User: A tryptophan lies in the site this minibinder covers on WD repeat domain 19. How do the two proteins meet?

Target: TKQKSWSGSCLQYKWQKTVGNYLAVAGPDNFVQIFDRHGQKVNELNLPGICLSLDWDEDGDILAVIAEKSSSIYLWDANVNKISQLDSGMR

Starting binder: SEEEEREREALREYLRYIAEDLREYGIVLSEEQIDEMVEDYLEHRPNAREFLRELRRRFLGEQ

Backbone model:
């Protein structure tokens, strides 16, 4: 088995700030998984590349994610369970 | 304290429950990582008593 060749050394996670009801976990597969207080996956962000950073705003309303191969900031709104993105620019 | 130990145990069980799903995505959480995540949560969220109480009811069978 090769379980340790790629997963455990790159674990990124962030508990929701302030409110503490969600857990966001990024792994080597270019997804960020979001789990609620019941342990259920309520959403996932599909990234075009490796997750470089993830963090919650101070109030815990928005999870922001930055990934390789994109200049966009990927957003998850915890209050309405919606994914969106902020594009840094135009064409 | 005994209250804190129960909160840790319940949160640990919650993370073990999530860990089953994470294996599907190639993420294997060690017990050491789970312990670190538990301490991270409790240190920074002193007002999460409702959630922790709910976990104790669900995973420890408490009222």
């Amino acid at each position: 088995t090769k379980q340790k060749s790629w997963s455990g050394s790159c674990l990124q996670y962030k508990w929701q700030k302030t409110v503490g009801n969600y857990l966001a976990v990024a792994g080597p597969d270019n997804f960020v998984q979001i789990f609620d207080r019941h342990g259920q996956k309520v959403n996932e962000l599909n990234l075009p590349g490796i997750c470089l950073s993830l963090d919650w705003d101070e109030d815990g309303d928005i999870l922001a994610v930055i990934a390789e191969k994109s200049s966009s900031i990927y957003l998850w709104d915890a209050n309405v369970n919606k994914i969106s993105q902020l594009d840094s620019g135009m064409r | 304290s005994e209250e804190e130990e129960r909160e840790r145990e319940a949160l640990r069980e919650y993370l073990r429950y999530i860990a089953e799903d994470l294996r599907e995505y190639g993420i294997v959480l060690s017990e050491e990582q789970i312990d670190e995540m538990v301490e991270d949560y409790l240190e920074h969220r002193p007002n999460a008593r409702e959630f922790l109480r709910e976990l104790r009811r669900r995973f420890l069978g408490e009222q």

Reply: All structures and outcomes here are computed predictions of the interface, not measurements. Binder Tyr14, Leu15 and Tyr41 surround that tryptophan, target Trp15. Nearby, binder Ile18, Asp21 and Leu22 rest against target Phe35.

User: How does binding shift, if at all, with Met37 to Arg, Tyr41 to Gln, Phe51 to His and Leu55 to Pro?

Reply: It is predicted to shift sharply downward, with no reliable pose. Binder Met37 originally lies against target Tyr13 and Leu23. Adding charge there, removing aromatic packing or putting proline in helix 3 could each contribute.

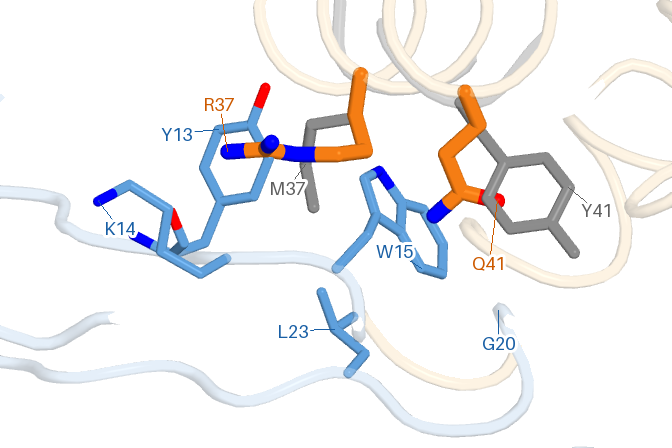
Met37 to Arg and Tyr41 to Gln overlaid on the earlier pose near target Tyr13 and Trp15, with old side chains gray, new ones orange and target residues blue. These views use one predicted model apiece and draw its polar contacts as dashes; a bond that most other predictions lack is treated as absent in the text.

User: Do Asp21 to Gly, Asp40 to Asn, Arg45 to Met and Arg58 to Lys make a weaker or stronger partner?

Reply: Much weaker, the prediction suggests, and its placement is uncertain. Binder Asp40 originally hydrogen-bonds to target Tyr13, and both arginines to the target backbone, but no single substitution can be blamed.

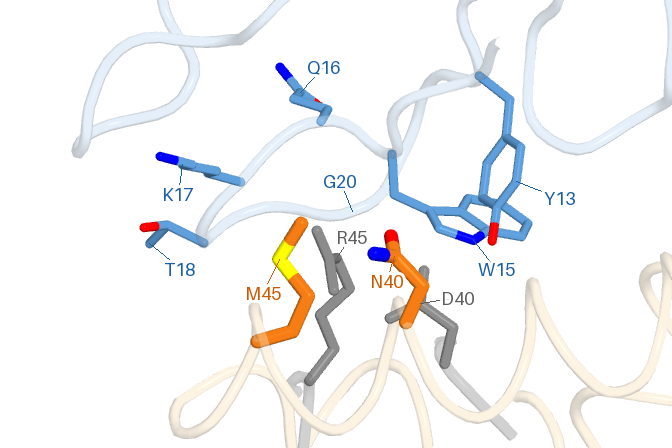
Arg45 to Met and Asp40 to Asn near target Tyr13, Trp15 and Gln16.

User: Weaker or stronger: the binder with His44 to Thr?

Reply: Stronger, as modelled, so this becomes the current lead. At this position ending helix 2, neither side chain touches the target consistently, and binder Arg45 stops resting on target Trp15. The contacts don't explain the gain.

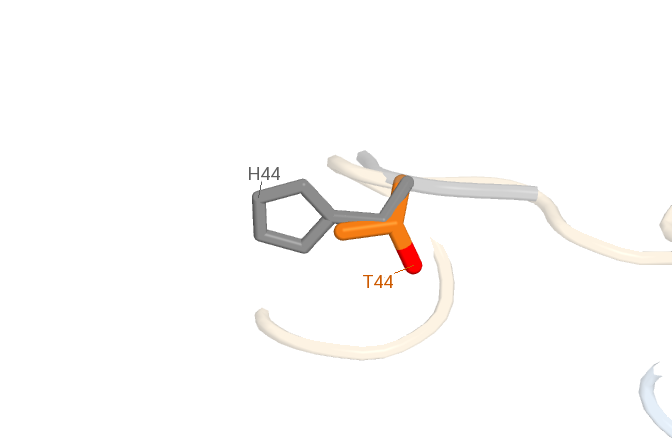
His44 to Thr, with no target residue close enough to draw.

User: How do Ile18 to Glu, Asp21 to Ser, Glu36 to Lys and Leu55 to Phe alter recognition?

Reply: Predicted recognition worsens greatly, leaving no dependable pose. In the current lead, Ile18 covers target Phe35 and Gly39. A carboxylate probably suits that nonpolar patch poorly, though this round doesn't isolate it.

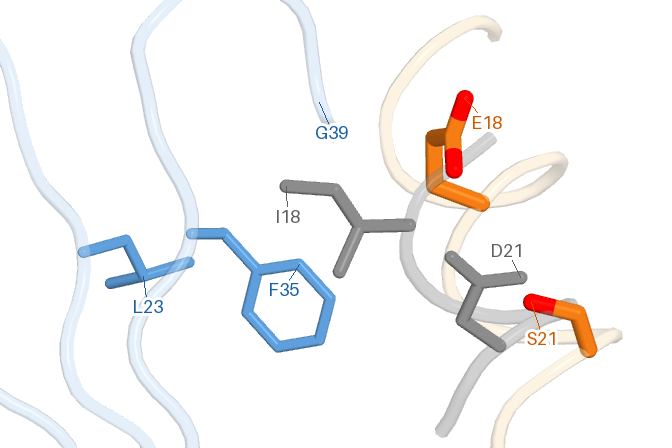
Ile18 to Glu and Asp21 to Ser overlaid on the earlier pose near target Phe35 and Gly39.

User: How does binding shift with Pro46 to Tyr, Phe51 to Trp and Arg58 to Tyr?

Reply: Far downward in the prediction, with no clear docking. In the current lead these positions touch target Thr18, Arg37 and His38 respectively. Bulkier rings may not fit, or the loop may need proline's rigidity.

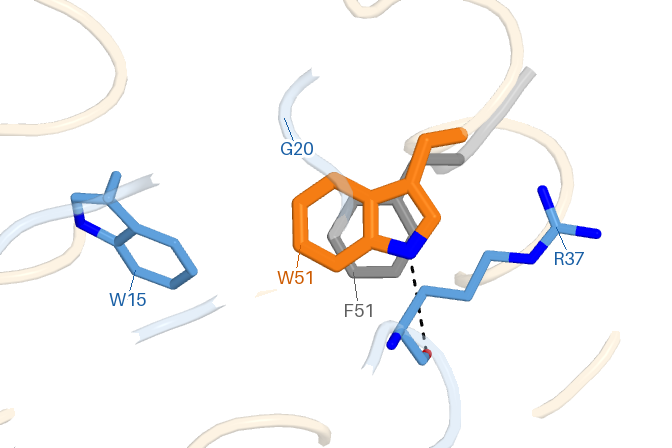
Phe51 to Trp near target Trp15, Gly20 and Arg37.

User: Is the variant with Tyr14 to Phe, Tyr41 to Leu and Asn47 to Glu a weaker or stronger partner?

Reply: Much weaker, it appears from the model, which cannot place it reliably. Phenylalanine lacks the hydroxyl that presumably links binder Tyr14 to the backbone of target Asp36, while leucine removes a ring beside target Trp15. Either could matter.

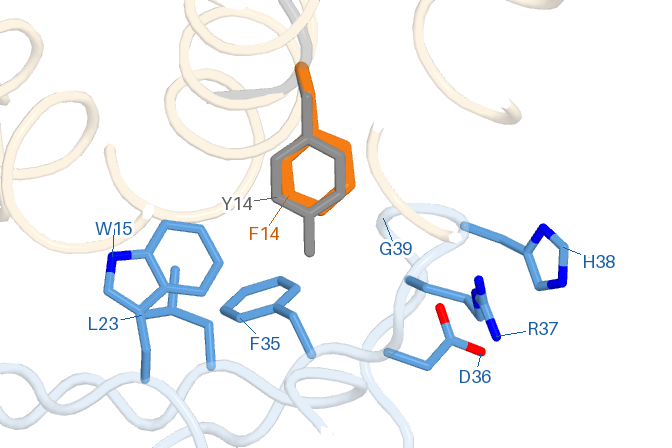
Tyr14 to Phe near target Trp15, Asp36 and Arg37.

User: Weaker or stronger: Asp21 to Val, Tyr41 to Leu and Arg56 to Pro?

Reply: Far weaker, by prediction. The pose moves, and binder positions 21 and 41 lose their hold on target Phe35 and Trp15. Position 56 has no stable contact either way, but proline might disrupt helix 3.

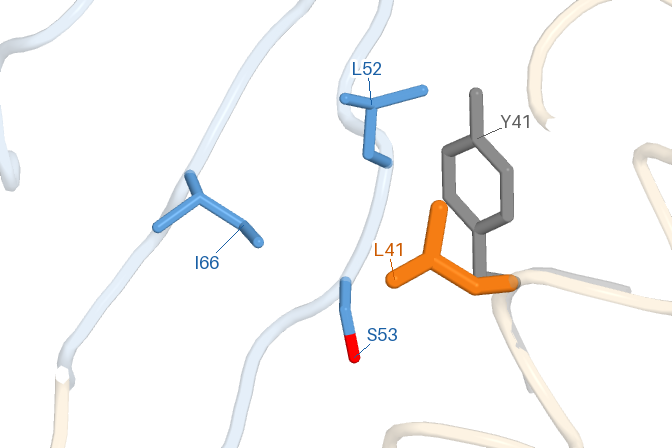
Tyr41 to Leu, with the old binder overlaid on the new pose, near target Leu52, Ser53 and Ile66.

User: How does Leu22 to Asp alter recognition?

Reply: Modelled recognition worsens. Leucine on helix 1 nestles against target Val25 and Phe35, whereas aspartate makes no lasting contact, probably because it is short and charged. Binder Asp21, Tyr25 and Ile27 also lose contacts.

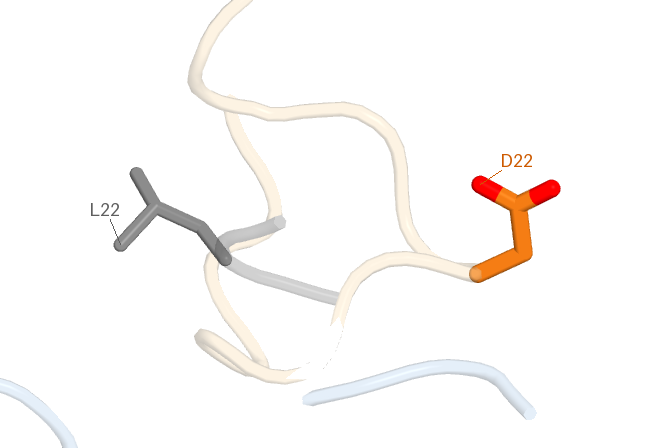
Leu22 to Asp, with the old binder overlaid on the new pose and no target residue close enough to draw.

User: Does binding shift with Tyr14 to Glu?

Reply: It shifts steeply downward in the prediction, and no trustworthy pose remains. The tyrosine lies against target Trp15, Arg37 and Gly39, besides making its hydrogen bond. Glutamate likely cannot replace that broad ring, even with an arginine nearby.

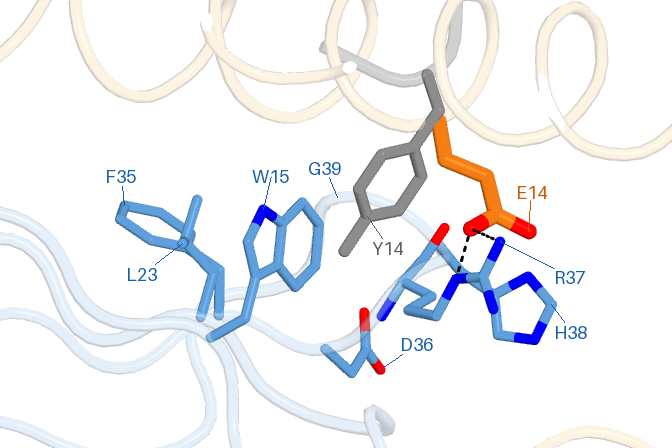
Tyr14 to Glu near target Trp15, Arg37 and Gly39.

User: Do Leu11 to Val, Asp40 to Ile and Leu55 to Asp make a weaker or stronger partner?

Reply: A much weaker one is expected, with its position unresolved. Isoleucine cannot keep the side-chain hydrogen bond to target Tyr13. Both leucines only graze the target, so replacing them may instead disturb the binder's fold.

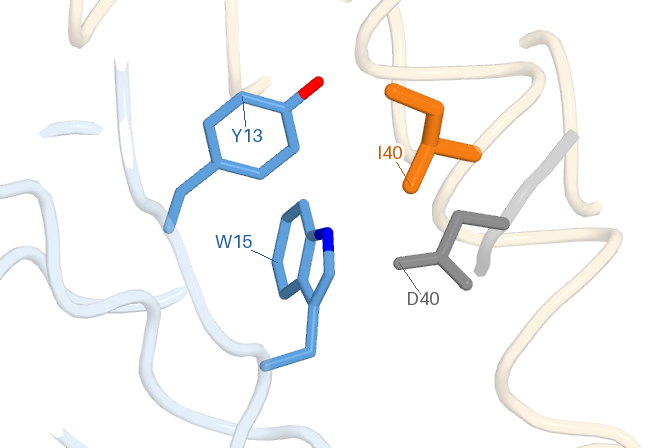
Asp40 to Ile near target Tyr13 and Trp15.

User: Weaker or stronger: the binder with Tyr41 to Asp?

Reply: Far weaker, as computed, without a credible pose. This helix 2 ring leans on target Trp15, and a small, charged side chain probably leaves that surface uncovered.

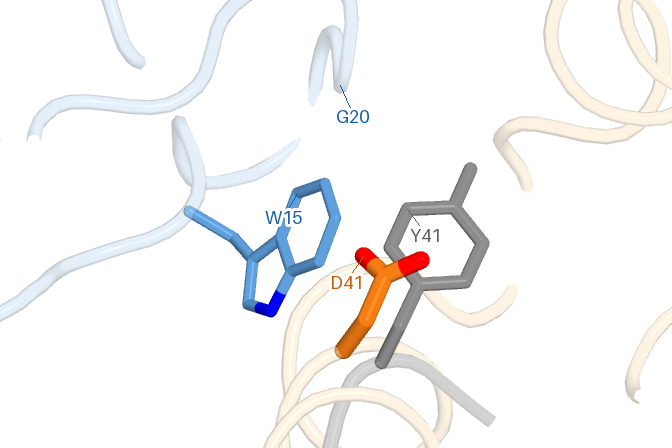
Tyr41 to Asp near target Trp15 and Gly20.

User: How does Ile18 to Pro alter recognition?

Reply: Predicted recognition worsens severely, and the docking becomes uncertain. Proline may both distort helix 1 and forfeit isoleucine's fit against target Phe35 and Gly39.

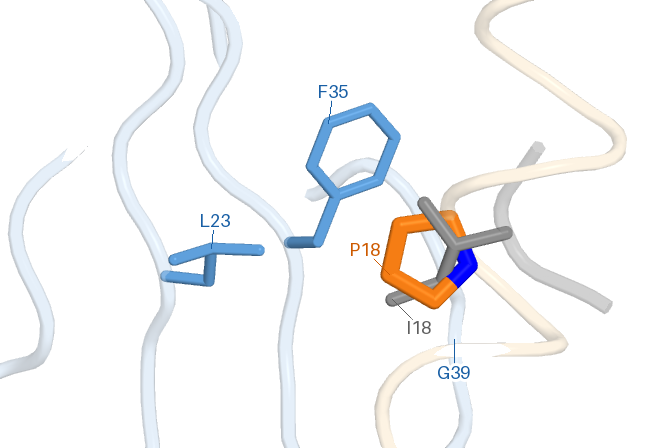
Ile18 to Pro near target Leu23, Phe35 and Gly39.

User: How does binding shift with Tyr14 to Gly, Tyr17 to Leu, Leu22 to Tyr and Gln33 to Met?

Reply: Strongly downward, as modelled. In an altered pose, binder Tyr22 spreads across target Trp6, Val25 and Phe35 and hydrogen-bonds to target Gln33, while binder Met33 reaches target Lys4 and Trp6. But binder Gly14 and Leu17 merely brush the surface, and binder Tyr25 loses target Lys41. The new contacts apparently don't compensate.

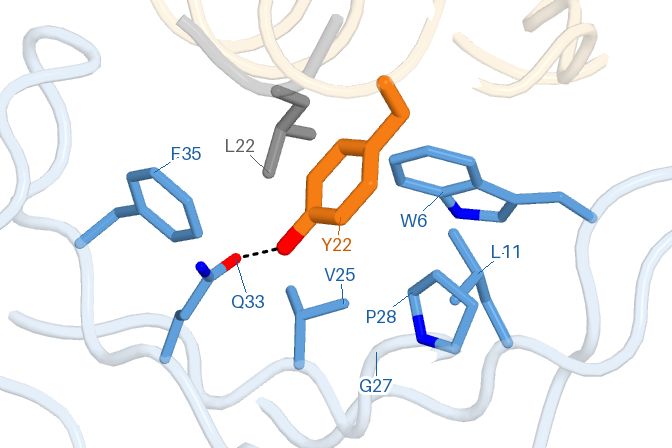
Leu22 to Tyr near target Trp6, Val25, Gln33 and Phe35.

User: Do Glu7 to Asp, Val38 to Ala, Arg45 to Ala and Asn47 to Asp make a weaker or stronger partner?

Reply: Stronger, the prediction suggests, and all four join Thr44 in the current lead. Binder Arg45 has no stable contact going into this round, whereas Ala45 skims target Thr18, Val19 and Gly20. The other new side chains make no steady contact, but binder Asp40 and Thr44 now meet target Trp15. Smaller residues may let helix 2 settle closer, though none can be credited alone.

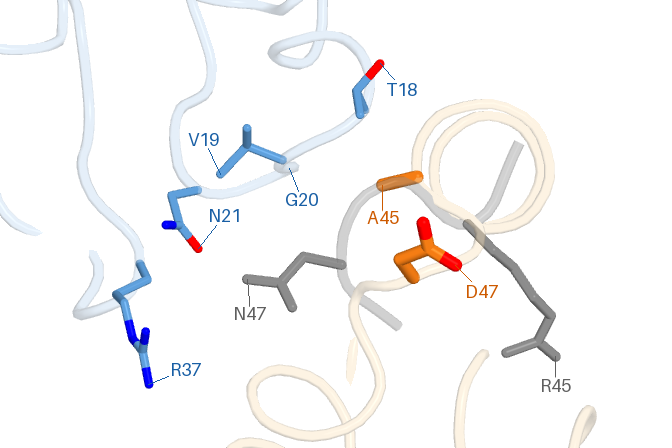
Arg45 to Ala and Asn47 to Asp near target Thr18, Val19 and Gly20.

User: Weaker or stronger: Glu2 to Leu, Glu13 to Ala and Ala45 to Ile?

Reply: Stronger, by prediction, and all three carry forward. In the binder's loop, Ile45 sits against target Gly20 and Pro46 gains contact with target Thr18, although binder Thr44 leaves target Trp15. Isoleucine plausibly fills space beside the glycine. Positions 2 and 13 have no regular contact but could contribute indirectly.

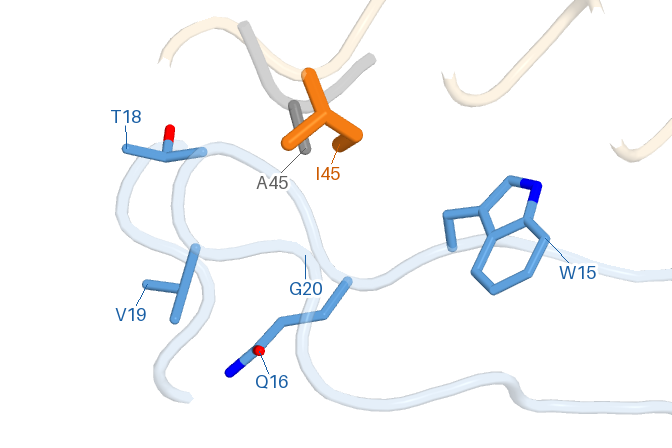
Ala45 to Ile near target Trp15, Thr18 and Gly20.

User: How do Tyr14 to Leu, Leu15 to Ala, Met37 to Leu and Tyr41 to Leu alter recognition?

Reply: Computed recognition worsens greatly, with no convincing pose. All four original residues engage target Trp15, and both tyrosines hydrogen-bond to the target backbone. Being nonpolar seems insufficient here.

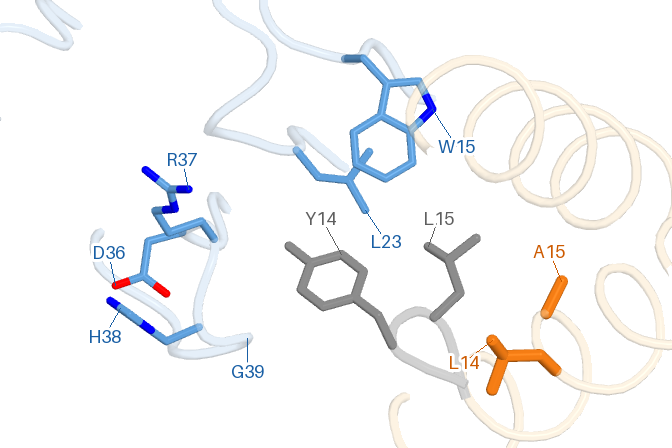
Tyr14 to Leu and Leu15 to Ala overlaid on the earlier pose near target Trp15 and Arg37.

User: Which design comes out best, and what does this target want?

Reply: The current lead, carrying Ile45, has a confidently modelled interface and is predicted to be far better than the start: SLEEERDREALRAYLRYIAEDLREYGIVLSEEQIDEMAEDYLETIPDAREFLRELRRRFLGEQ

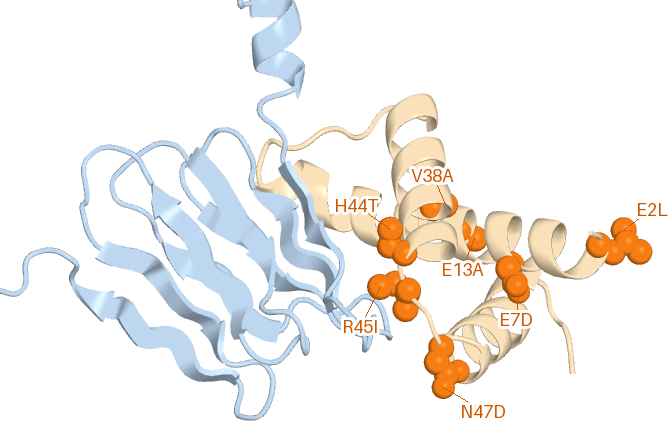
The final complex, with the target pale blue, the binder pale orange and side chains that differ from the start as orange spheres.

The predictions favor tyrosines at binder positions 14 and 41, flanking target Trp15 and hydrogen-bonding to the target backbone, supported by Leu15 and Met37. They also favor nonpolar Ile18 and Leu22 against target Phe35. Thr44 helps, and Ile45 beside target Gly20 may too.

Around the edge, binder Tyr25 and Asp40 hydrogen-bond to target Lys41 and Tyr13, and binder Glu54 forms a salt bridge with target Arg37, though none is tested alone. The predictions argue against acidic residues at binder positions 14, 22 and 41, proline within the helices, and trading the contacts around target Trp15 for new ones elsewhere.